The target is a type 11 methyltransferase from Syntrophobacter fumaroxidans, or possibly one domain of it. The site centres on a short strand and the loop that follows, with a helix alongside, and the binder is a helical miniprotein of 94 residues. Nothing here has been measured: the structures are predictions, and every binding outcome is inferred from them.

Target sequence: METDSGDRYRRLAPLYDGLTAPFLWSVRSDIRRIVQECGYRTVLDVCCGTGRMAMMLHGSGFSVSAVDLSPSMLARARKNSPPGIRYFLEDAARLHFQTASFDCAIISFALHEMNPSKRMHVLAETSRVTRKGGAIIVADYIRPRGMLANGFRAVVNIVERIAGKDHHANYVTFVREGGLEPLAAGLGMKLTVRRRAFMDNAAVMVIEANGTPRTLI

Starting binder: MISLDELFRKQREAQDRKHASGGRDPEAEVDIDAIQMAKNARAGLPPRLEDLEERARRFARRRDALGMGPEDELEYVLRIYDPAAAERFRRRRR

The predicted pose of the binder on its target:
Amino acid sequence: METDSGDRYRRLAPLYDGLTAPFLWSVRSDIRRIVQECGYRTVLDVCCGTGRMAMMLHGSGFSVSAVDLSPSMLARARKNSPPGIRYFLEDAARLHFQTASFDCAIISFALHEMNPSKRMHVLAETSRVTRKGGAIIVADYIRPRGMLANGFRAVVNIVERIAGKDHHANYVTFVREGGLEPLAAGLGMKLTVRRRAFMDNAAVMVIEANGTPRTLI
Amino acid sequence: MISLDELFRKQREAQDRKHASGGRDPEAEVDIDAIQMAKNARAGLPPRLEDLEERARRFARRRDALGMGPEDELEYVLRIYDPAAAERFRRRRR
Repeated sequence: METDSGDRYRRLAPLYDGLTAPFLWSVRSDIRRIVQECGYRTVLDVCCGTGRMAMMLHGSGFSVSAVDLSPSMLARARKNSPPGIRYFLEDAARLHFQTASFDCAIISFALHEMNPSKRMHVLAETSRVTRKGGAIIVADYIRPRGMLANGFRAVVNIVERIAGKDHHANYVTFVREGGLEPLAAGLGMKLTVRRRAFMDNAAVMVIEANGTPRTLI
Repeated sequence: MISLDELFRKQREAQDRKHASGGRDPEAEVDIDAIQMAKNARAGLPPRLEDLEERARRFARRRDALGMGPEDELEYVLRIYDPAAAERFRRRRR
């Protein structure tokens, strides 16, 4: 008897990374383009992982701050980053930044990994630290439409199962509930889909920050 | 040495105090920033030189309310992160 998920993930991780890397790069490039088009200067990368999005934005001349809850991810991000990117060990549900500190914030493929309560807190806190009229750019999974998109969903489902039971359960719940749209609606935030990715299994979405959303219930 | 979990807990408590005061708790603001620096140091993210000017401006507002200078804030952070270094720093300040 053995622990299947960990061993299976280790063997399949290189294949998964190779299959997803071009799509992730394309999504990050689209996010950068949105930030450039809107004339933003100060950017927060929420749940930044190893800092790939933060590095891309810094290379484009933006003032970048980045947060993650994982010390090991941040250590790697710092080691591989140029000077000037500000990394912080934080829980995105309770950020230390003051209200309206950033022109724009980015949450890339992080919300689907969280339980529903944490998603609400992270989105609300991200809106708090983003100035009124600024943007929250979210890239994450959506409910696919059409036969080809639903076929590709089976592949995504398998990959998220390999990542672990909690990852898969959070992913399934996130997509079943309609992804980001009901979260944004619940917080009174306007959402626009800018681009679909991963054969319509994911999207780059923009939420206009409403300044100072206060209430979490 | 304070655990990382305890640093997160202490920061949440300071954030709750600041929220309860309507944002008018200078001591909580100092605590939040100091604990953040300590958390970063534990993650291998020591303060960077390019951040010093921004910190100095933010600290100046709190300084007036608490009677603290920049060296007082640094000692406060060192006390959390490395008590022995904090003691050496305190001695040099005299």

The target's strand runs from R86 to L89 and leads into a loop bearing E90, R94, L95, H96, F97 and Q98, while the neighbouring helix supplies P71, L74 and R78. At the start, the binder's first helix lays L4 and F8 against target L89 and pairs D16 with target R94. Its second helix hydrogen-bonds to the strand's backbone through Q36, K39 and N40, and its third offers D51 and E54 to target R86.

The first mutant combines N40R and R48L. Assuming the binder acquires both, the complex is predicted to be less stable. Binder N40, in the second helix, hydrogen-bonds to the backbone of target Y87 and L89, while R48, in the following loop, sits near the like charge of target R78. The mutant cannot be placed reliably on the target. Any relief of repulsion may be outweighed by losing the asparagine's bonds, but the two effects cannot be separated here, and the starting design stays.

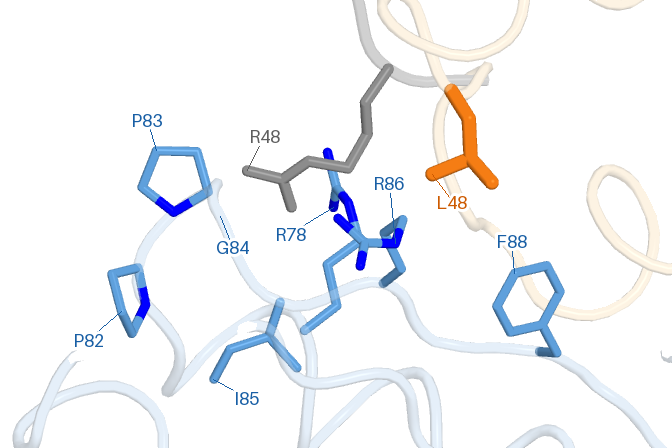
R48L near target R78, P83 and R86, with the old side chain gray, the new one orange and the target's residues blue. Only one of the repeated predictions is pictured each time, with dashes for its possible hydrogen bonds; some don't hold up in repeat predictions, and the text doesn't count them.

Carrying Q15L, the binder is expected to attach more firmly. Binder Q15, in the first helix, hydrogen-bonds to the backbone of target L95, and leucine trades that bond for contact with target R94. An arginine has a long hydrocarbon stem beneath its charge, and covering it is probably worth more than a polar bond that competes with water. This becomes the best design so far.

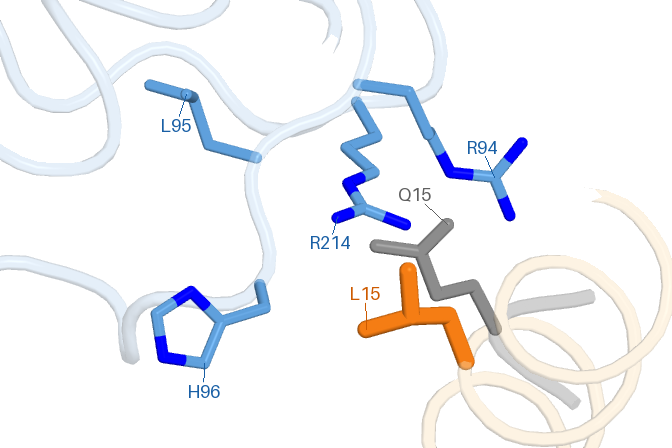
Q15L beside target R94, L95 and H96.

Q36W, applied to this binder, yields a far looser binder in the prediction. Binder Q36 lies against target F88, E90 and H96 and hydrogen-bonds to the backbone of L89. With tryptophan there is no dependable binding mode, presumably because a rigid double ring cannot fit where the slender amide does. Glutamine stays.

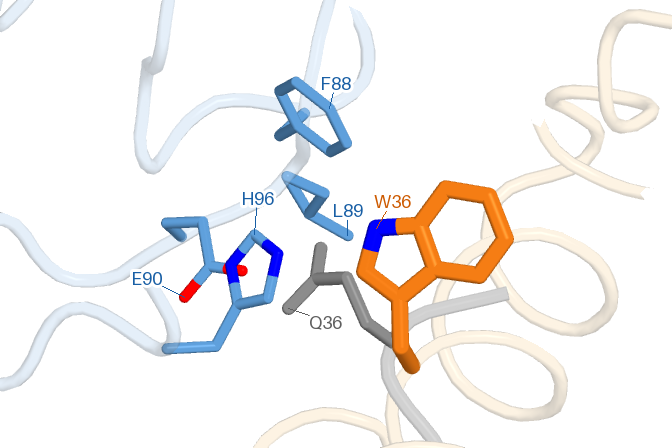
Q36W among target F88, L89, E90 and H96.

With L15E, the modelled complex is much less stable. One might expect glutamate to pair with target R94, which binder L15 rests against, but no convincing arrangement emerges. The position seems to want nonpolar contact, and the adjacent binder D16 already offers R94 an acid. Leucine is kept.

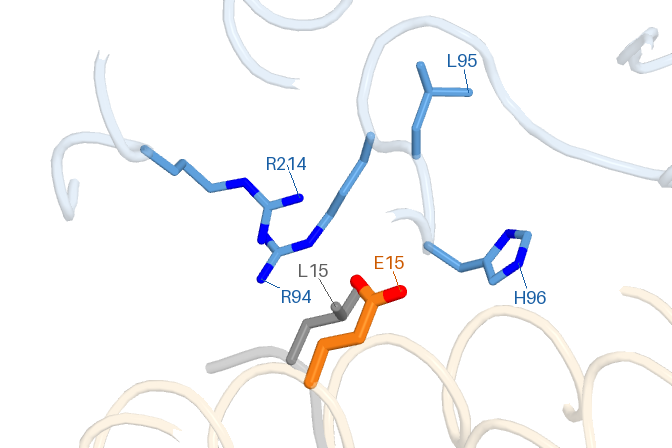
L15E beside target R94, L95 and H96.

Carrying A43M, the binder is predicted to attach far less firmly. Binder A43, late in the second helix, nestles against target P71 and L89, and with methionine its position on the target becomes uncertain. The helix probably comes so close here that there is room for little more than a methyl group. The mutation is dropped.

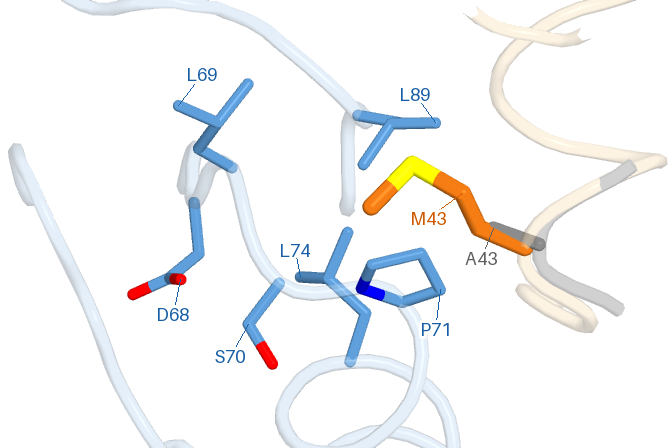
A43M, laid onto the earlier design's pose, near target P71, L74 and L89.

K18R yields what is computed to be a tighter binder. Binder K18, in the first helix, only grazes target Q98, whereas arginine hydrogen-bonds to the backbone of target H96 and F97. Its broad guanidinium group can serve neighbouring carbonyls at once, which apparently outweighs the nearby positive charge of target R128. Binder R48 also gains a bond to the backbone of target P82. The best design so far now carries Q15L and K18R.

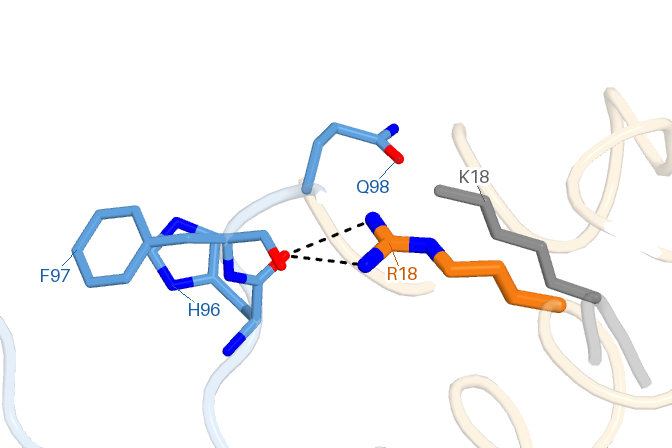
K18R beside target H96, F97 and Q98.

Assuming the binder acquires F59Y, the complex should be about as stable as before, by the prediction. Neither ring makes lasting contact with the target from this position in the third helix. The bonds from the binder's P46 backbone to target R78 and from binder R48 to the target's P82 backbone disappear, at no evident cost. Phenylalanine is retained.

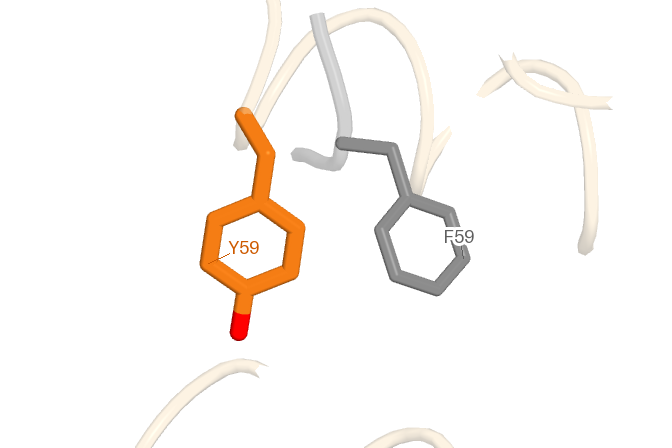
F59Y, with the old binder laid onto the new pose and no target residue close enough to draw.

Carrying R18H and Q36R together, the binder is expected to hold on far less firmly. Both mutations replace residues that bond to the target's backbone, R18 at H96 and F97 and Q36 at L89, and the mutant has no trustworthy placement. Histidine may be too short for the first job and arginine too bulky for the second, though either could account for the result. Neither is kept.

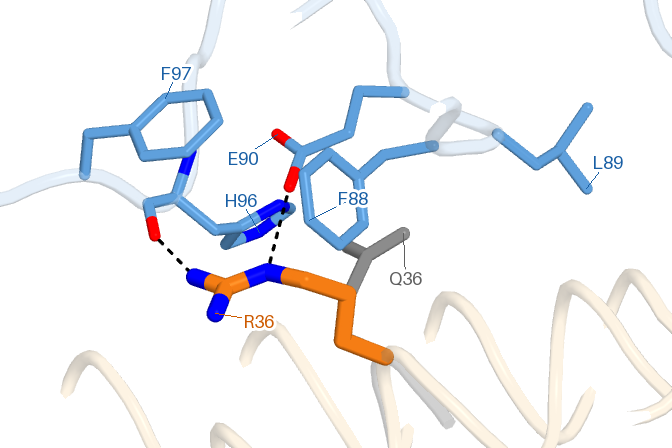
Q36R among target F88, L89, E90 and H96.

N40R, now applied alone, yields a far looser binder in the model. The amide of binder N40 can both donate and accept hydrogen bonds, which suits the exposed backbone of target Y87 and L89. Arginine is much longer and its side chain only donates, and the mutant finds no well-defined seat. This suggests that N40R could have been enough to explain the first mutant's decline. Asparagine stays.

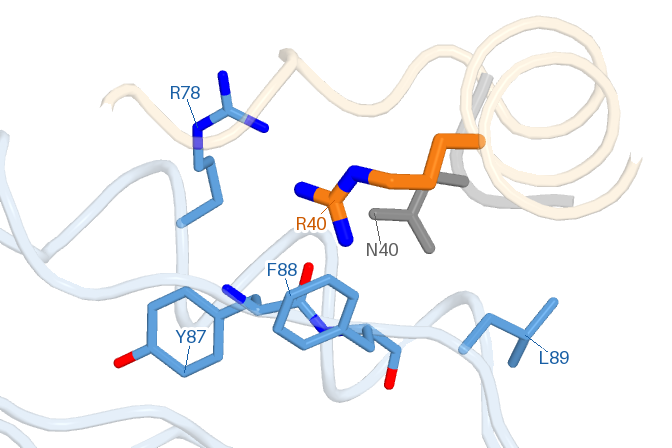
N40R, laid onto the earlier design's pose, near target Y87, F88 and L89.

If the binder takes on L15V and K39Y, the predicted complex is much less stable. Binder L15 covers target R94, while K39, in the second helix, both touches target L89 and bonds to its backbone. No reliable pose remains. Valine is shorter than leucine and less comfortable in a helix, and tyrosine is stiffer and wider than lysine, so either may be responsible. Both are set aside.

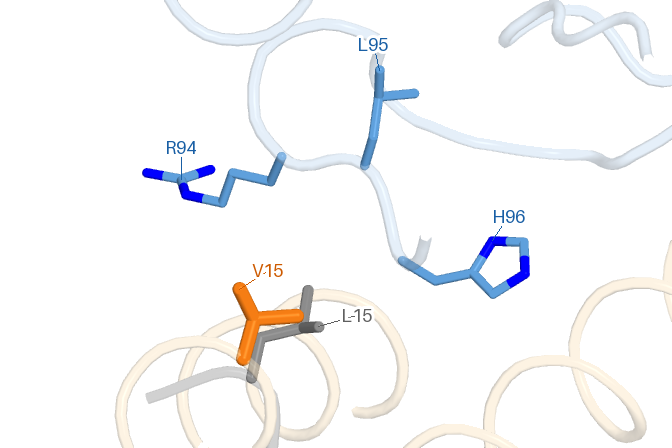
L15V beside target R94, L95 and H96.

Carrying Q11L and R48K, the binder attaches far less firmly in the prediction. Binder Q11, in the first helix, brushes target E90 and H96, and leucine makes no persistent contact. R48 lies against target R78 and bonds to the backbone of R78 and P82, whereas lysine bonds to that of I85. Binder Q36 gains a bond to target E90 but loses its bond to the L89 backbone, K39 stops leaning on L89, and R18 lets go of F97. That broad loosening may explain the result, but cannot be assigned to one mutation, and neither is adopted.

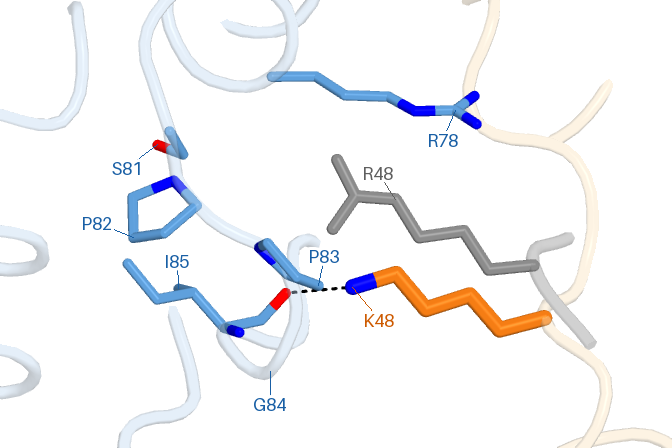
R48K near target R78, P82 and I85.

R18Q is computed to yield a looser binder. The arginine's bonds to the backbone of target H96 and F97 vanish, and glutamine makes no steady contact in their place. Binder E29 and R48 also lose bonds to target Q98 and P82, although N40 gains contact with target F88. Since removing the charge near target R128 brings no net benefit, arginine's reach and bonding seem to matter more, and it stays.

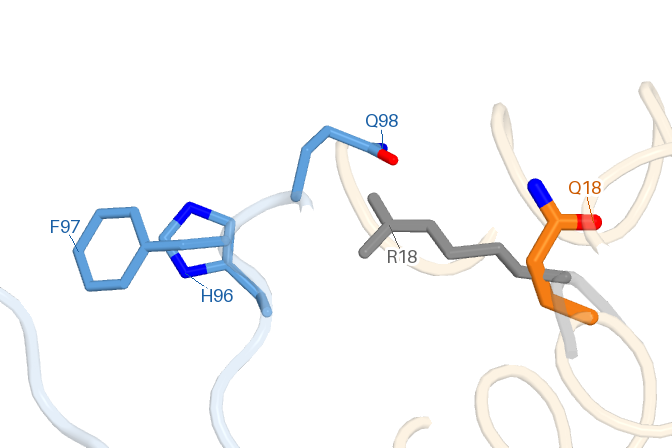
R18Q beside target H96, F97 and Q98.

Assuming the binder acquires D33M and P47Q, the complex is predicted to be more stable. Position 33, in the second helix, has no lasting target contact before or after, and glutamine gives up the light touch that the loop's P47 has on target R78. Elsewhere, binder F8 gains contact with target D91, and N40 and L45 with target F88. Binder R48 leaves the like-charged R78, and P46 loses its backbone bond to it. The binder may be settling differently, but the mutated residues' own contacts do not explain the gain, and neither can be credited alone. Both join the best design so far.

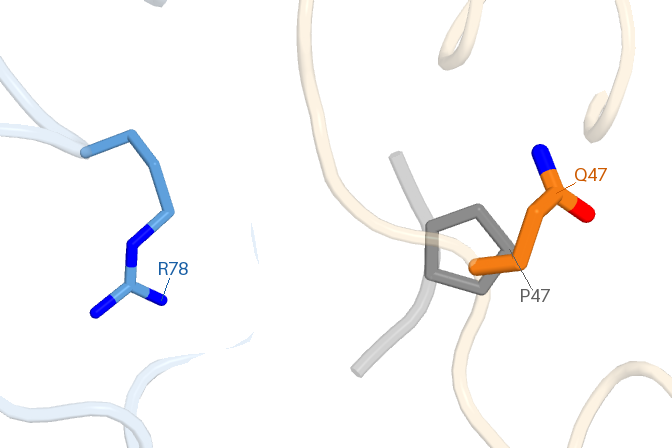
P47Q near target R78.

Carrying N40W, the binder is expected to attach much less firmly. Tryptophan lies against target R78, Y87 and F88, but gives up the asparagine's bonds to the backbone of Y87 and L89. Binder Q36 also loses its hold on F88 and the L89 backbone, and R12 leaves target R94. New contacts from binder L15, R18 and Q36 to the target's loop evidently do not compensate. As with arginine here, a large side chain seems a poor substitute for an amide matched to the strand, so N40 remains.

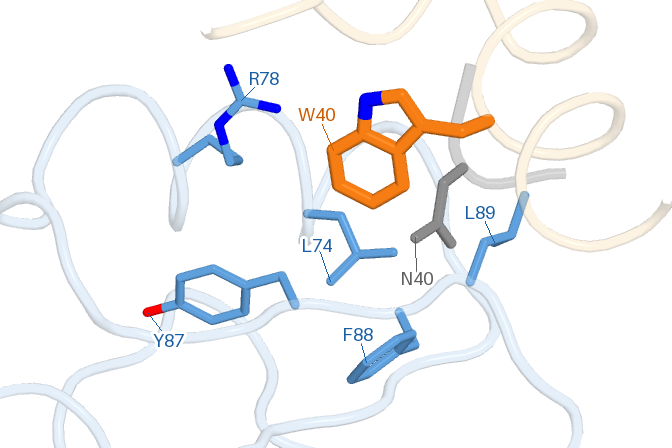
N40W among target R78, Y87, F88 and L89.

F59Y, applied to this newer background, yields a looser binder in the model. Phenylalanine has no steady target contact, and tyrosine merely skims target Q98. Binder R48 loses its bond to the backbone of target P83 and its contact with R86, along with that like-charge pairing. The effect looks indirect, and a mutation that was neutral earlier is now rejected.

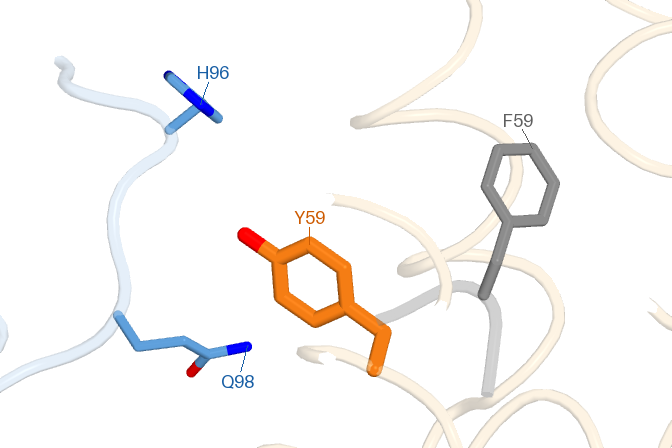
F59Y, with the old binder laid onto the new pose, near target H96 and Q98.

With R63I, the complex is predicted to be far less stable. Neither side chain maintains contact with the target from this third-helix position. Binder R48 again loses its hold on target P83 and R86, while D51 gains contact with R86. These shifts hardly explain so large a drop, and isoleucine may instead disturb the binder's own fold. Arginine is kept.

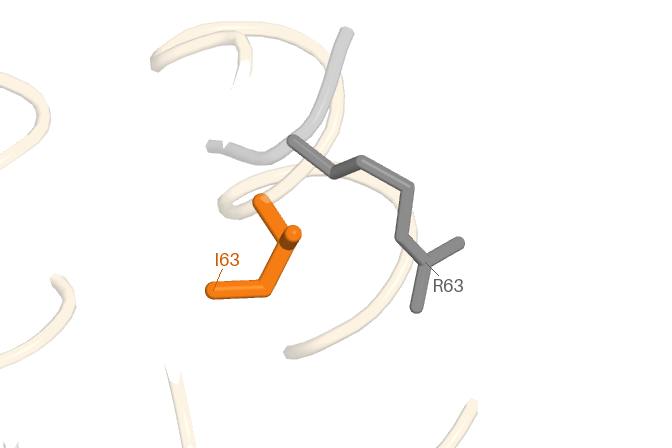
R63I, with the old binder laid onto the new pose and no target residue close enough to draw.

The best design overall carries Q15L, K18R, D33M and P47Q. It is predicted to bind far better than the starting design, with a confidently modelled interface.

Final binder: MISLDELFRKQREALDRRHASGGRDPEAEVDIMAIQMAKNARAGLPQRLEDLEERARRFARRRDALGMGPEDELEYVLRIYDPAAAERFRRRRR

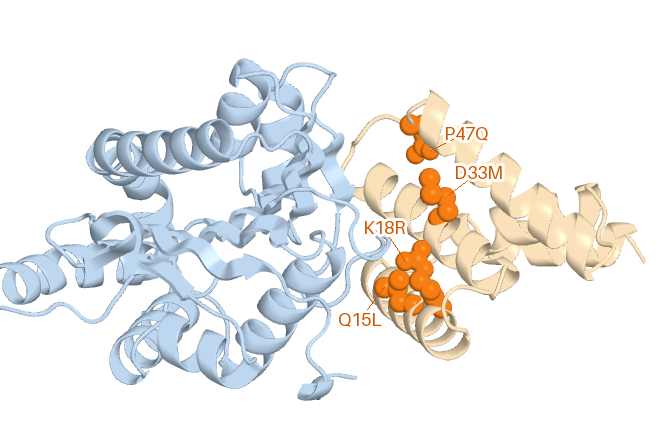
The final complex, with the target pale blue, the binder pale orange and the side chains that differ from the start as orange spheres.

For this target, the predictions favor a binder that satisfies the exposed backbone of the strand and loop. That means compact amides at binder positions 36 and 40, facing target Y87 and L89, and an arginine at 18 to reach H96 and F97. Binder K39 and R48 also bond to the backbone, though neither was changed alone. Around these bonds the models favor well-fitted nonpolar contact: binder L4 and F8 on target L89, leucine at 15 against R94 and L95, a small alanine at 43 by P71, and L45 against L74 and F88. Binder D16 and D51 supply acids for target R94 and R86.

The predictions disfavor bulk at 36, 40 and 43, an acid at 15, and giving up the arginine at 18 merely to avoid a like charge. Positions with little or no target contact also deserve care, since the paired change at 33 and 47 improves predicted binding, while changes at 59 and 63 can weaken it.